Shaping a nanobody against Cas2

A lone arginine stands on a strand among the many acidic side chains of this site, with a helix and a loop alongside. The target is the CRISPR-associated endoribonuclease Cas2 from Campylobacterales, and the binder is a 125-residue nanobody. All structures and outcomes here are a model's predictions, untested by experiment.

Target sequence: MGKYLITYDISDEKRVVRFAKKLEKLAMRLQYSVFYIECVKKELIEIECLIDEMINVEEDDVRIYQIKDSVYTLGKAYEIDEIFLN

Starting nanobody: QVQLVESGGGSVQAGGSLRLSCAASGSIDSIFRLGWFRQAPGKEREGVAALNVNTGRTYYANSVKGRFTVSLDNAKNTVYLQMNSLKPEDTALYYCAASEFYVSDRSFFEDFDYWGQGTQVTVSA

Predicted structure:
Amino acid sequence: MGKYLITYDISDEKRVVRFAKKLEKLAMRLQYSVFYIECVKKELIEIECLIDEMINVEEDDVRIYQIKDSVYTLGKAYEIDEIFLN
Amino acid sequence: QVQLVESGGGSVQAGGSLRLSCAASGSIDSIFRLGWFRQAPGKEREGVAALNVNTGRTYYANSVKGRFTVSLDNAKNTVYLQMNSLKPEDTALYYCAASEFYVSDRSFFEDFDYWGQGTQVTVSA
């Protein structure tokens, strides 16, 4: 079981909406273009395949980071601290 | 920490072939991308070929497409670069590199975290 952030910058307005809607079914939206998921490796691979199918390889930037330590939040960050904190 | 050790470099005449190997060790369970970069004298380091460890999808610089093949042996934690139809312009120091995060196709060669020491490839006319 790992903890991951999915971040993206997708240029096309229709494609970004479709992408976000798909992620909303699988993960928790933290910010406009940032999602959080806890999953096993099999599920991570499925998510990577899904991302590869949905993006335009010449225009889009999607990244997945694994969270290994605590996350520090400032301001009016969403109340999922127990998900990010040890 | 991830350690990367390249081997297989050498001298070859144009039209020849070489196979580079890179053995990965250490904290390799968190690696998303493995691949090869090169740097010729007087030039900036450039991405050559890389793969997504989880999906097996491969990525190539346009200058090497159809001639080079990157592959991974999961059992040996070793990434290979098969280089065919070599040209003098392929002469460079070749580096193995690894990254702990996924990046989409457009940026696949960006922000690698770990680097090997490099292995020299020399292609004579």

Numbering runs sequentially along each chain and follows no antibody scheme. Every substitution is in the binder, and each mutant is made from and compared with the baseline, the best design so far.

1. Q: N52 in CDR2 hydrogen-bonds to E48 on the target's helix. What does N52→Y do? A: By the model, the mutant is less likely to bind. It has no reliable pose, but the ring may be too large for a spot that suits a short amide.

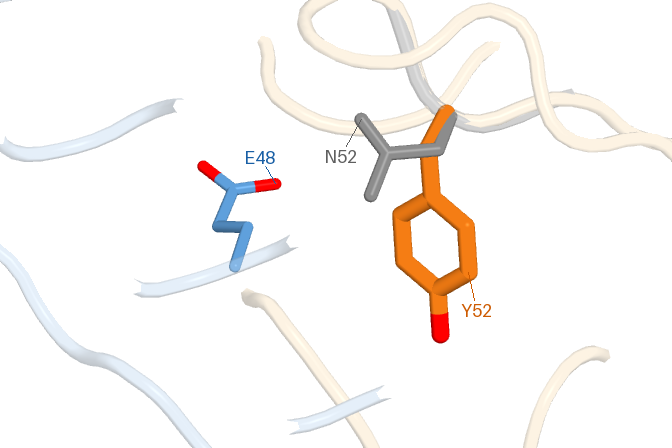
N52→Y overlaid on the baseline pose near target E48, with the old side chain gray, the new one orange and target residues blue. Only one of the repeated predictions is pictured each time, with dashes for its possible hydrogen bonds; a bond that most other predictions lack is treated as absent in the text.

2. Q: S107 in CDR3 only grazes the target's arginine, R63. What follows from S107→I? A: Predicted binding becomes less likely. The model cannot place this mutant with confidence; a branched, nonpolar side chain may sit poorly against so charged a surface.

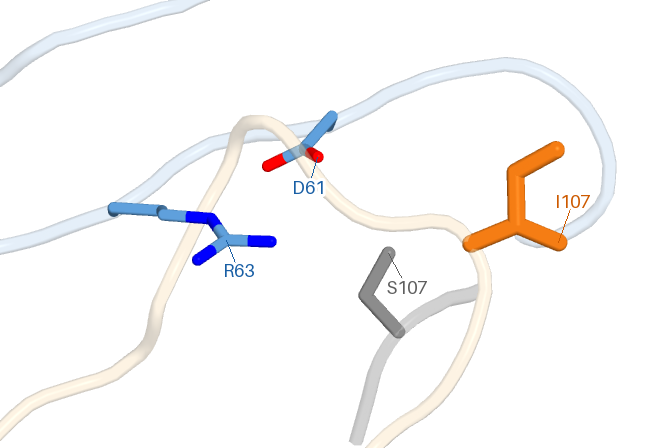
S107→I overlaid on the baseline pose, with target D61 and R63.

3. Q: F32 in CDR1 rests against target Y4, L44, E48 and I64. How does F32→L fare? A: The model rates it less likely to bind. No dependable pose emerges, though leucine plausibly covers less of this largely hydrophobic patch than the ring does.

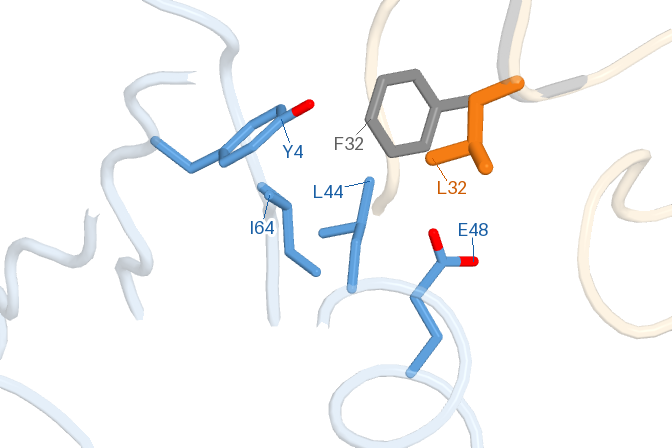
F32→L overlaid on the baseline pose, with target Y4, L44, E48 and I64.

4. Q: R57 in CDR2 brushes target D52 and V57. What about R57→K? A: This mutant is more likely to bind, by the model, and becomes the baseline. Lysine keeps the positive charge and only skims target D52, so the contacts do not explain the gain.

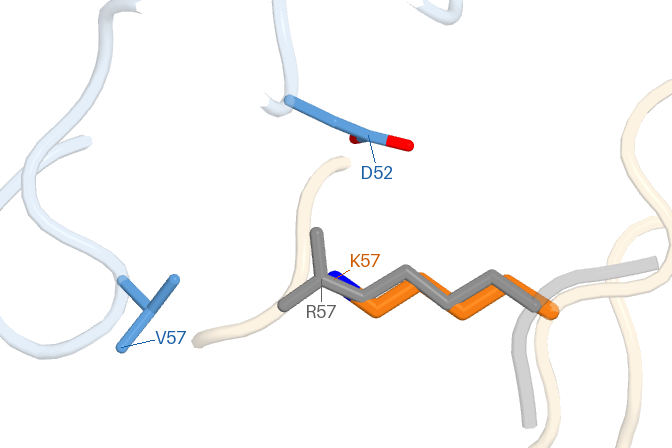
R57→K, with target D52 and V57.

5. Q: R106 in CDR3 lies against target E59 and hydrogen-bonds to its backbone. What does R106→L do? A: Binding is far less likely in the prediction. The pose is uncertain, but leucine's side chain offers neither charge nor hydrogen bonds, which this acidic loop probably favors.

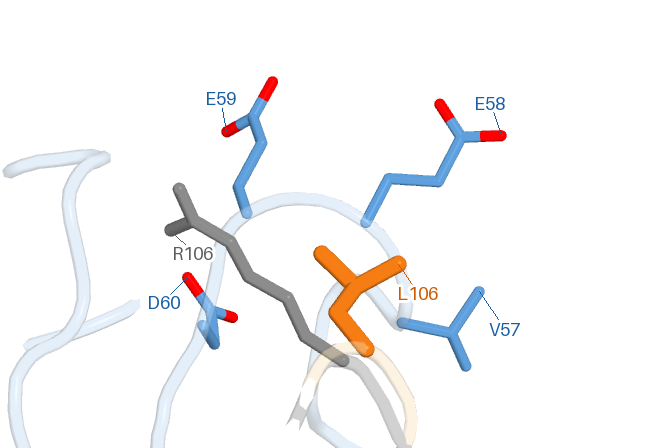
R106→L overlaid on the baseline pose, with target V57, E58, E59 and D60.

6. Q: Y102 in CDR3 nestles among target E48, I51, V62, R63 and I64, hydrogen-bonds to D52 and pairs backbones with I64. How does Y102→R fare? A: It is far less likely to bind, by the model. No trustworthy pose results. Despite the nearby acids, a flexible charged chain seems a poor replacement for a ring between helix and strand.

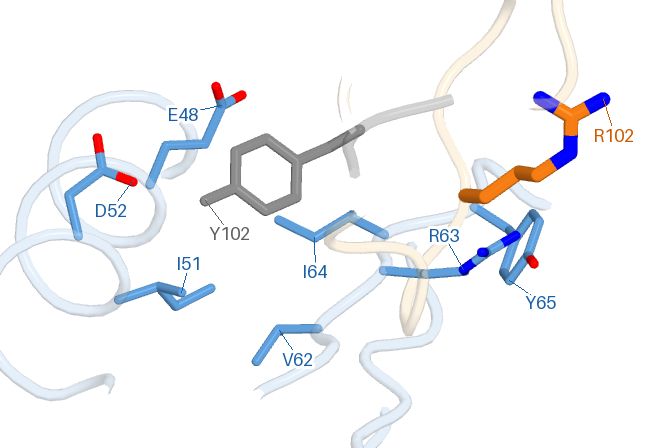
Y102→R overlaid on the baseline pose, with target E48, I51, D52 and V62 through Y65.

7. Q: E100 in CDR3 forms a salt bridge with target K68. What follows from E100→N? A: The model finds the mutant far more likely to bind, and N100 joins K57 in the baseline. Asparagine makes no lasting target contact. Shedding a negative charge near an acidic site may outweigh the lost bridge.

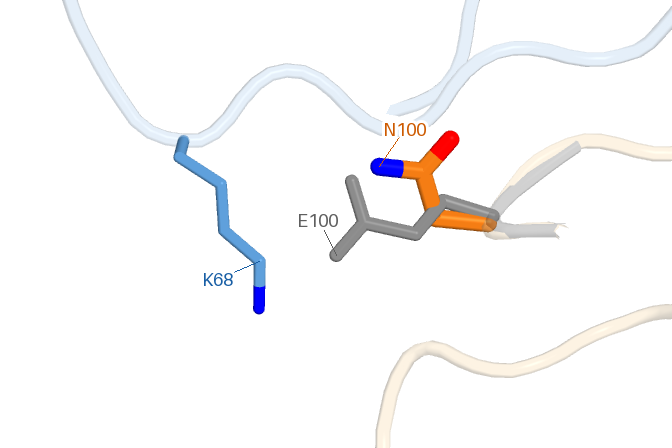
E100→N, with target K68.

8. Q: Binder Y102 still touches target E48, I51 and V62 through I64. What does Y102→V do? A: By the model, binding is far less likely. Valine keeps the backbone bond to target I64 but packs only against E48. Binder K57 gains a salt bridge to target D52, and binder S104 a hydrogen bond to the backbone of target D60, apparently too little to replace the ring's packing.

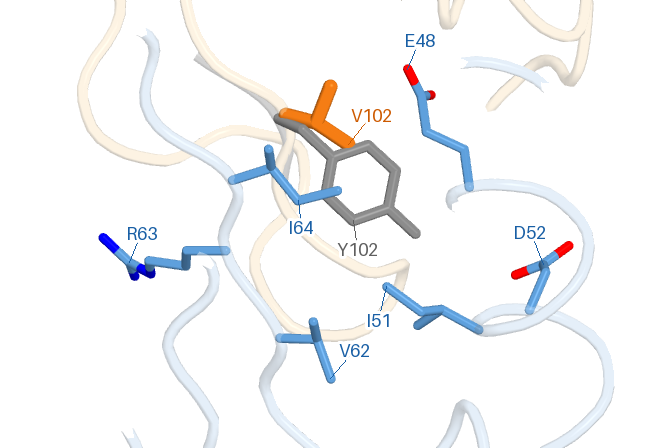
Y102→V, with target E48, I51, D52 and V62 through I64.

9. Q: F101 in CDR3 leans on target Y65. What about F101→I? A: The mutant is predicted to be more likely to bind, and I101 is carried forward. Isoleucine also meets target Y65. Binder F32 picks up contact with target E48, while binder N54 and R106 lose hydrogen bonds to target K41 and the E59 backbone, respectively. The branched shape may fit better, but the contacts give no clear reason.

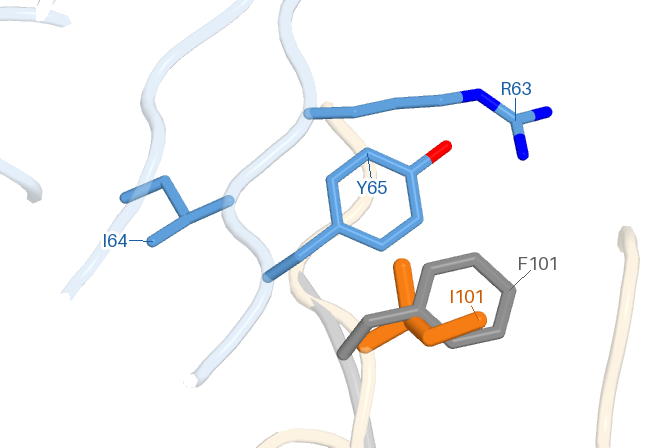
F101→I, with target R63, I64 and Y65.

10. Q: Binder R106 now lies along target E58, E59 and D61, forming a salt bridge with D61. How does R106→H fare? A: It is less likely to bind, by the model. Histidine touches target E58, hydrogen-bonds to D61 and pairs backbones with V57. Being shorter and mostly neutral, it probably replaces arginine only in part.

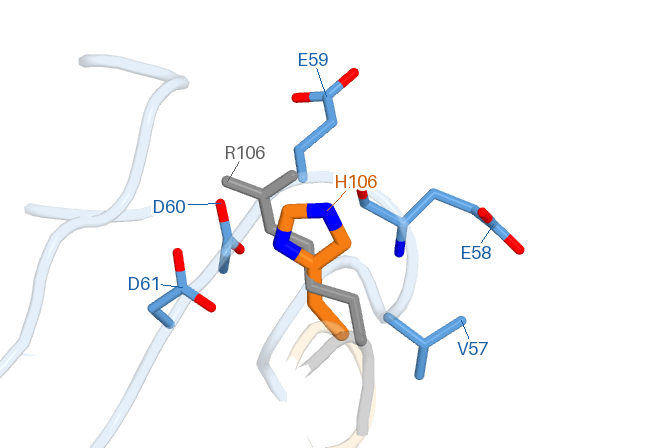
R106→H, with target V57 through D61.

11. Q: Binder S107 now hydrogen-bonds to target D61. What does S107→P do? A: Modelled binding becomes far less likely. Proline holds no steady contact, and binder R106 moves its salt bridge from target D61 to E58. Although contacts appear elsewhere, losing the hydroxyl and stiffening the backbone probably unsettle this part of CDR3.

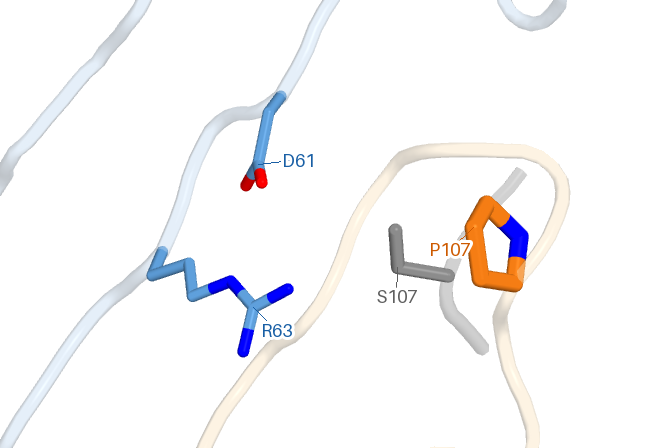
S107→P, with target D61 and R63.

12. Q: Binder Y102 spans the target's helix at E48 and I51 and its strand at V62 through I64. What follows from Y102→T? A: The model judges it far less likely to bind. It finds no convincing pose, and threonine is presumably too short to reach across.

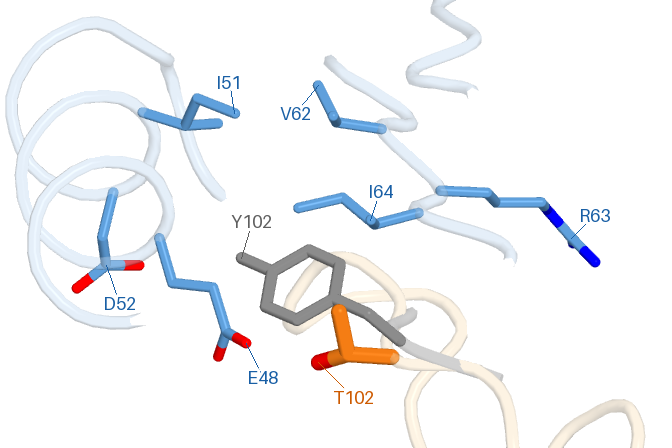
Y102→T overlaid on the baseline pose, with target E48, I51, D52 and V62 through I64.

13. Q: With binder Y102 making those same helix and strand contacts, what about Y102→W? A: This mutant is less likely to bind, by the model. Tryptophan keeps the packing and backbone bond and adds a hydrogen bond to target E48. However, binder F32 loses target E48 and binder R106 loses target D61, suggesting that the larger ring shifts the rest of the interface.

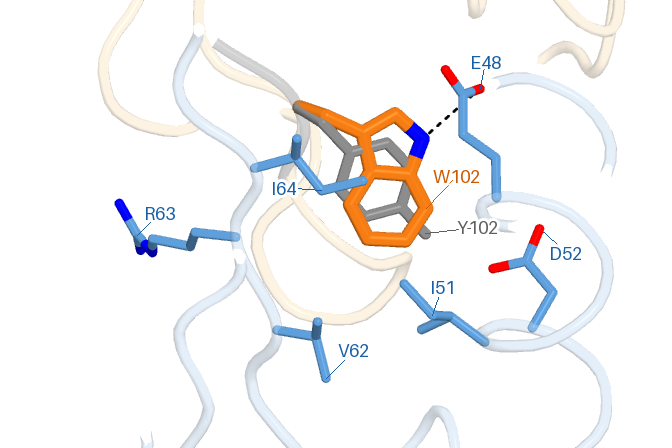
Y102→W, with target E48, I51, D52 and V62 through I64.

14. Q: N54 in CDR2 sits against target I45 and E48, hydrogen-bonding to the latter. How does N54→R fare? A: Binding is predicted to be far less likely. Arginine keeps both neighbors and forms a salt bridge with target E48, as binder D29 does with target K41. Yet binder S30 and R106 lose their bonds to target Q66 and D61, so the added bulk may displace the nanobody.

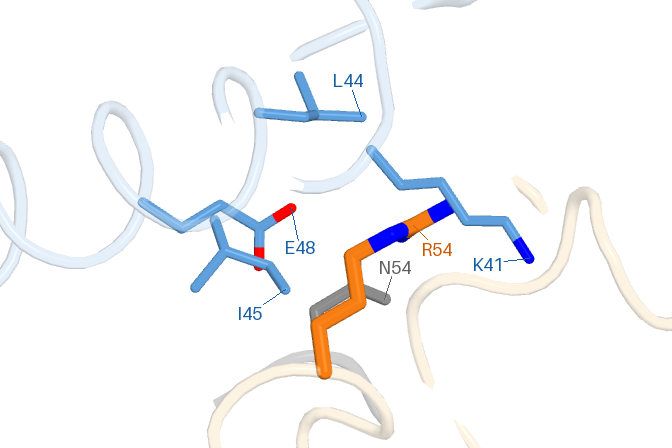
N54→R, with target K41, L44, I45 and E48.

15. Q: V103 in CDR3 presses against target R63. What does V103→D do? A: By the model, the mutant is far less likely to bind. Aspartate forms a salt bridge with target R63 but also comes close to the negative D61. That repulsion, with the cost of burying a charge, probably outweighs the bridge and the hydrogen bonds gained elsewhere.

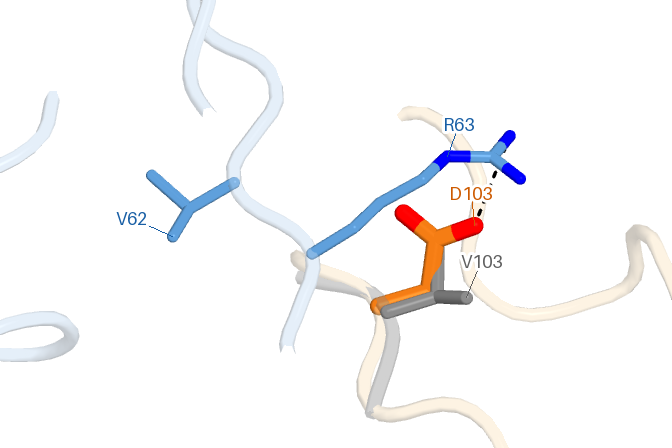
V103→D, with target V62 and R63.

16. Q: Binder Y102 contacts target E48, I51 and V62 through I64. What follows from Y102→V now that the baseline carries I101? A: It is again far less likely to bind in the model. Valine keeps the backbone bond and touches target E48 and I64, while binder F32 loses target Y4 and E48. Backbone pairing seems insufficient without the ring.

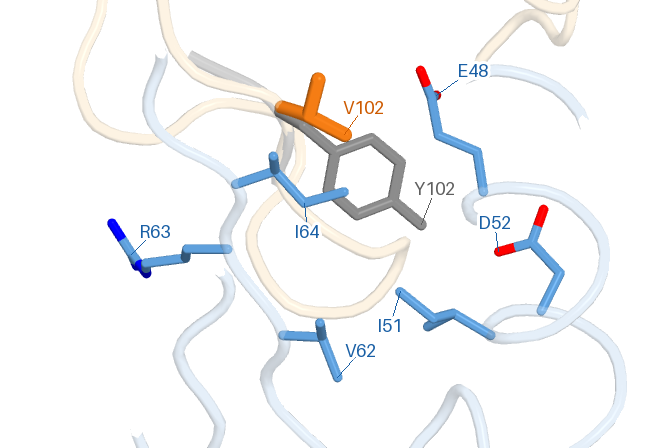
Y102→V, with target E48, I51, D52 and V62 through I64.

17. Q: Binder I101 rests on target Y65. What about I101→T? A: The model makes binding less likely. Threonine still touches target Y65, while binder R106 trades its bridge with target D61 for a bond to the E59 backbone. A smaller, more polar side chain probably covers the tyrosine less well.

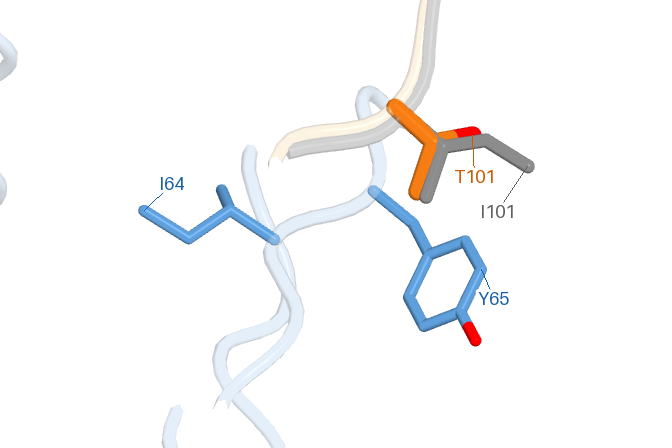
I101→T, with target I64 and Y65.

18. Q: Binder N54 touches target I45 and hydrogen-bonds to E48. How does N54→F fare? A: It is far less likely to bind, by the model. The ring meets target K41 and I45 but leaves E48, and binder S30 and R106 lose target Q66 and D61. The same losses accompany arginine here, which points to size as a shared cause.

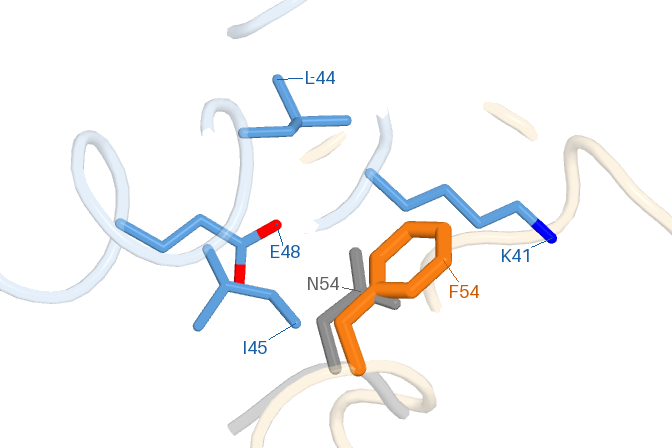
N54→F, with target K41, L44, I45 and E48.

The best design overall carries R57→K, E100→N and F101→I. By the model, it is far more likely to bind than the start, and its interface is predicted with confidence.

Final nanobody: QVQLVESGGGSVQAGGSLRLSCAASGSIDSIFRLGWFRQAPGKEREGVAALNVNTGKTYYANSVKGRFTVSLDNAKNTVYLQMNSLKPEDTALYYCAASNIYVSDRSFFEDFDYWGQGTQVTVSA

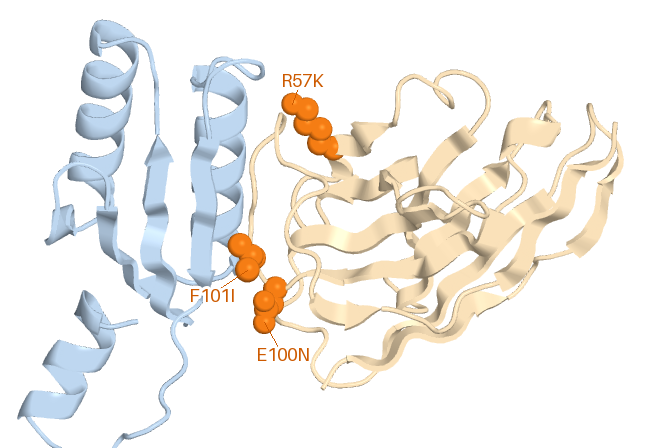
The final complex, with the target pale blue, the binder pale orange and the side chains that differ from the start as orange spheres.

The predictions favor a binder whose CDR3 pairs with the target's strand, through backbone bonds from binder Y102 and S104 to target I64 and V62. Tyrosine is the best residue tried at 102, with tryptophan costing less than the nonaromatic ones. Hydrophobic side chains suit the positions around it: binder I101 on target Y65, V103 on target R63 and F32 on target Y4 and L44.

On the polar side, the predictions favor compact asparagines at binder 52 and 54 for target E48, and arginine at 106 with serine at 107 for target D61 and the acidic loop beside it. Binder E110 and D111 form salt bridges with target R63, though no mutant tests them. The model disfavors acids at binder 100 and 103, bulk at 52 and 54, nonpolar replacements at 106 and 107, and loss of the rings at 32 and 102.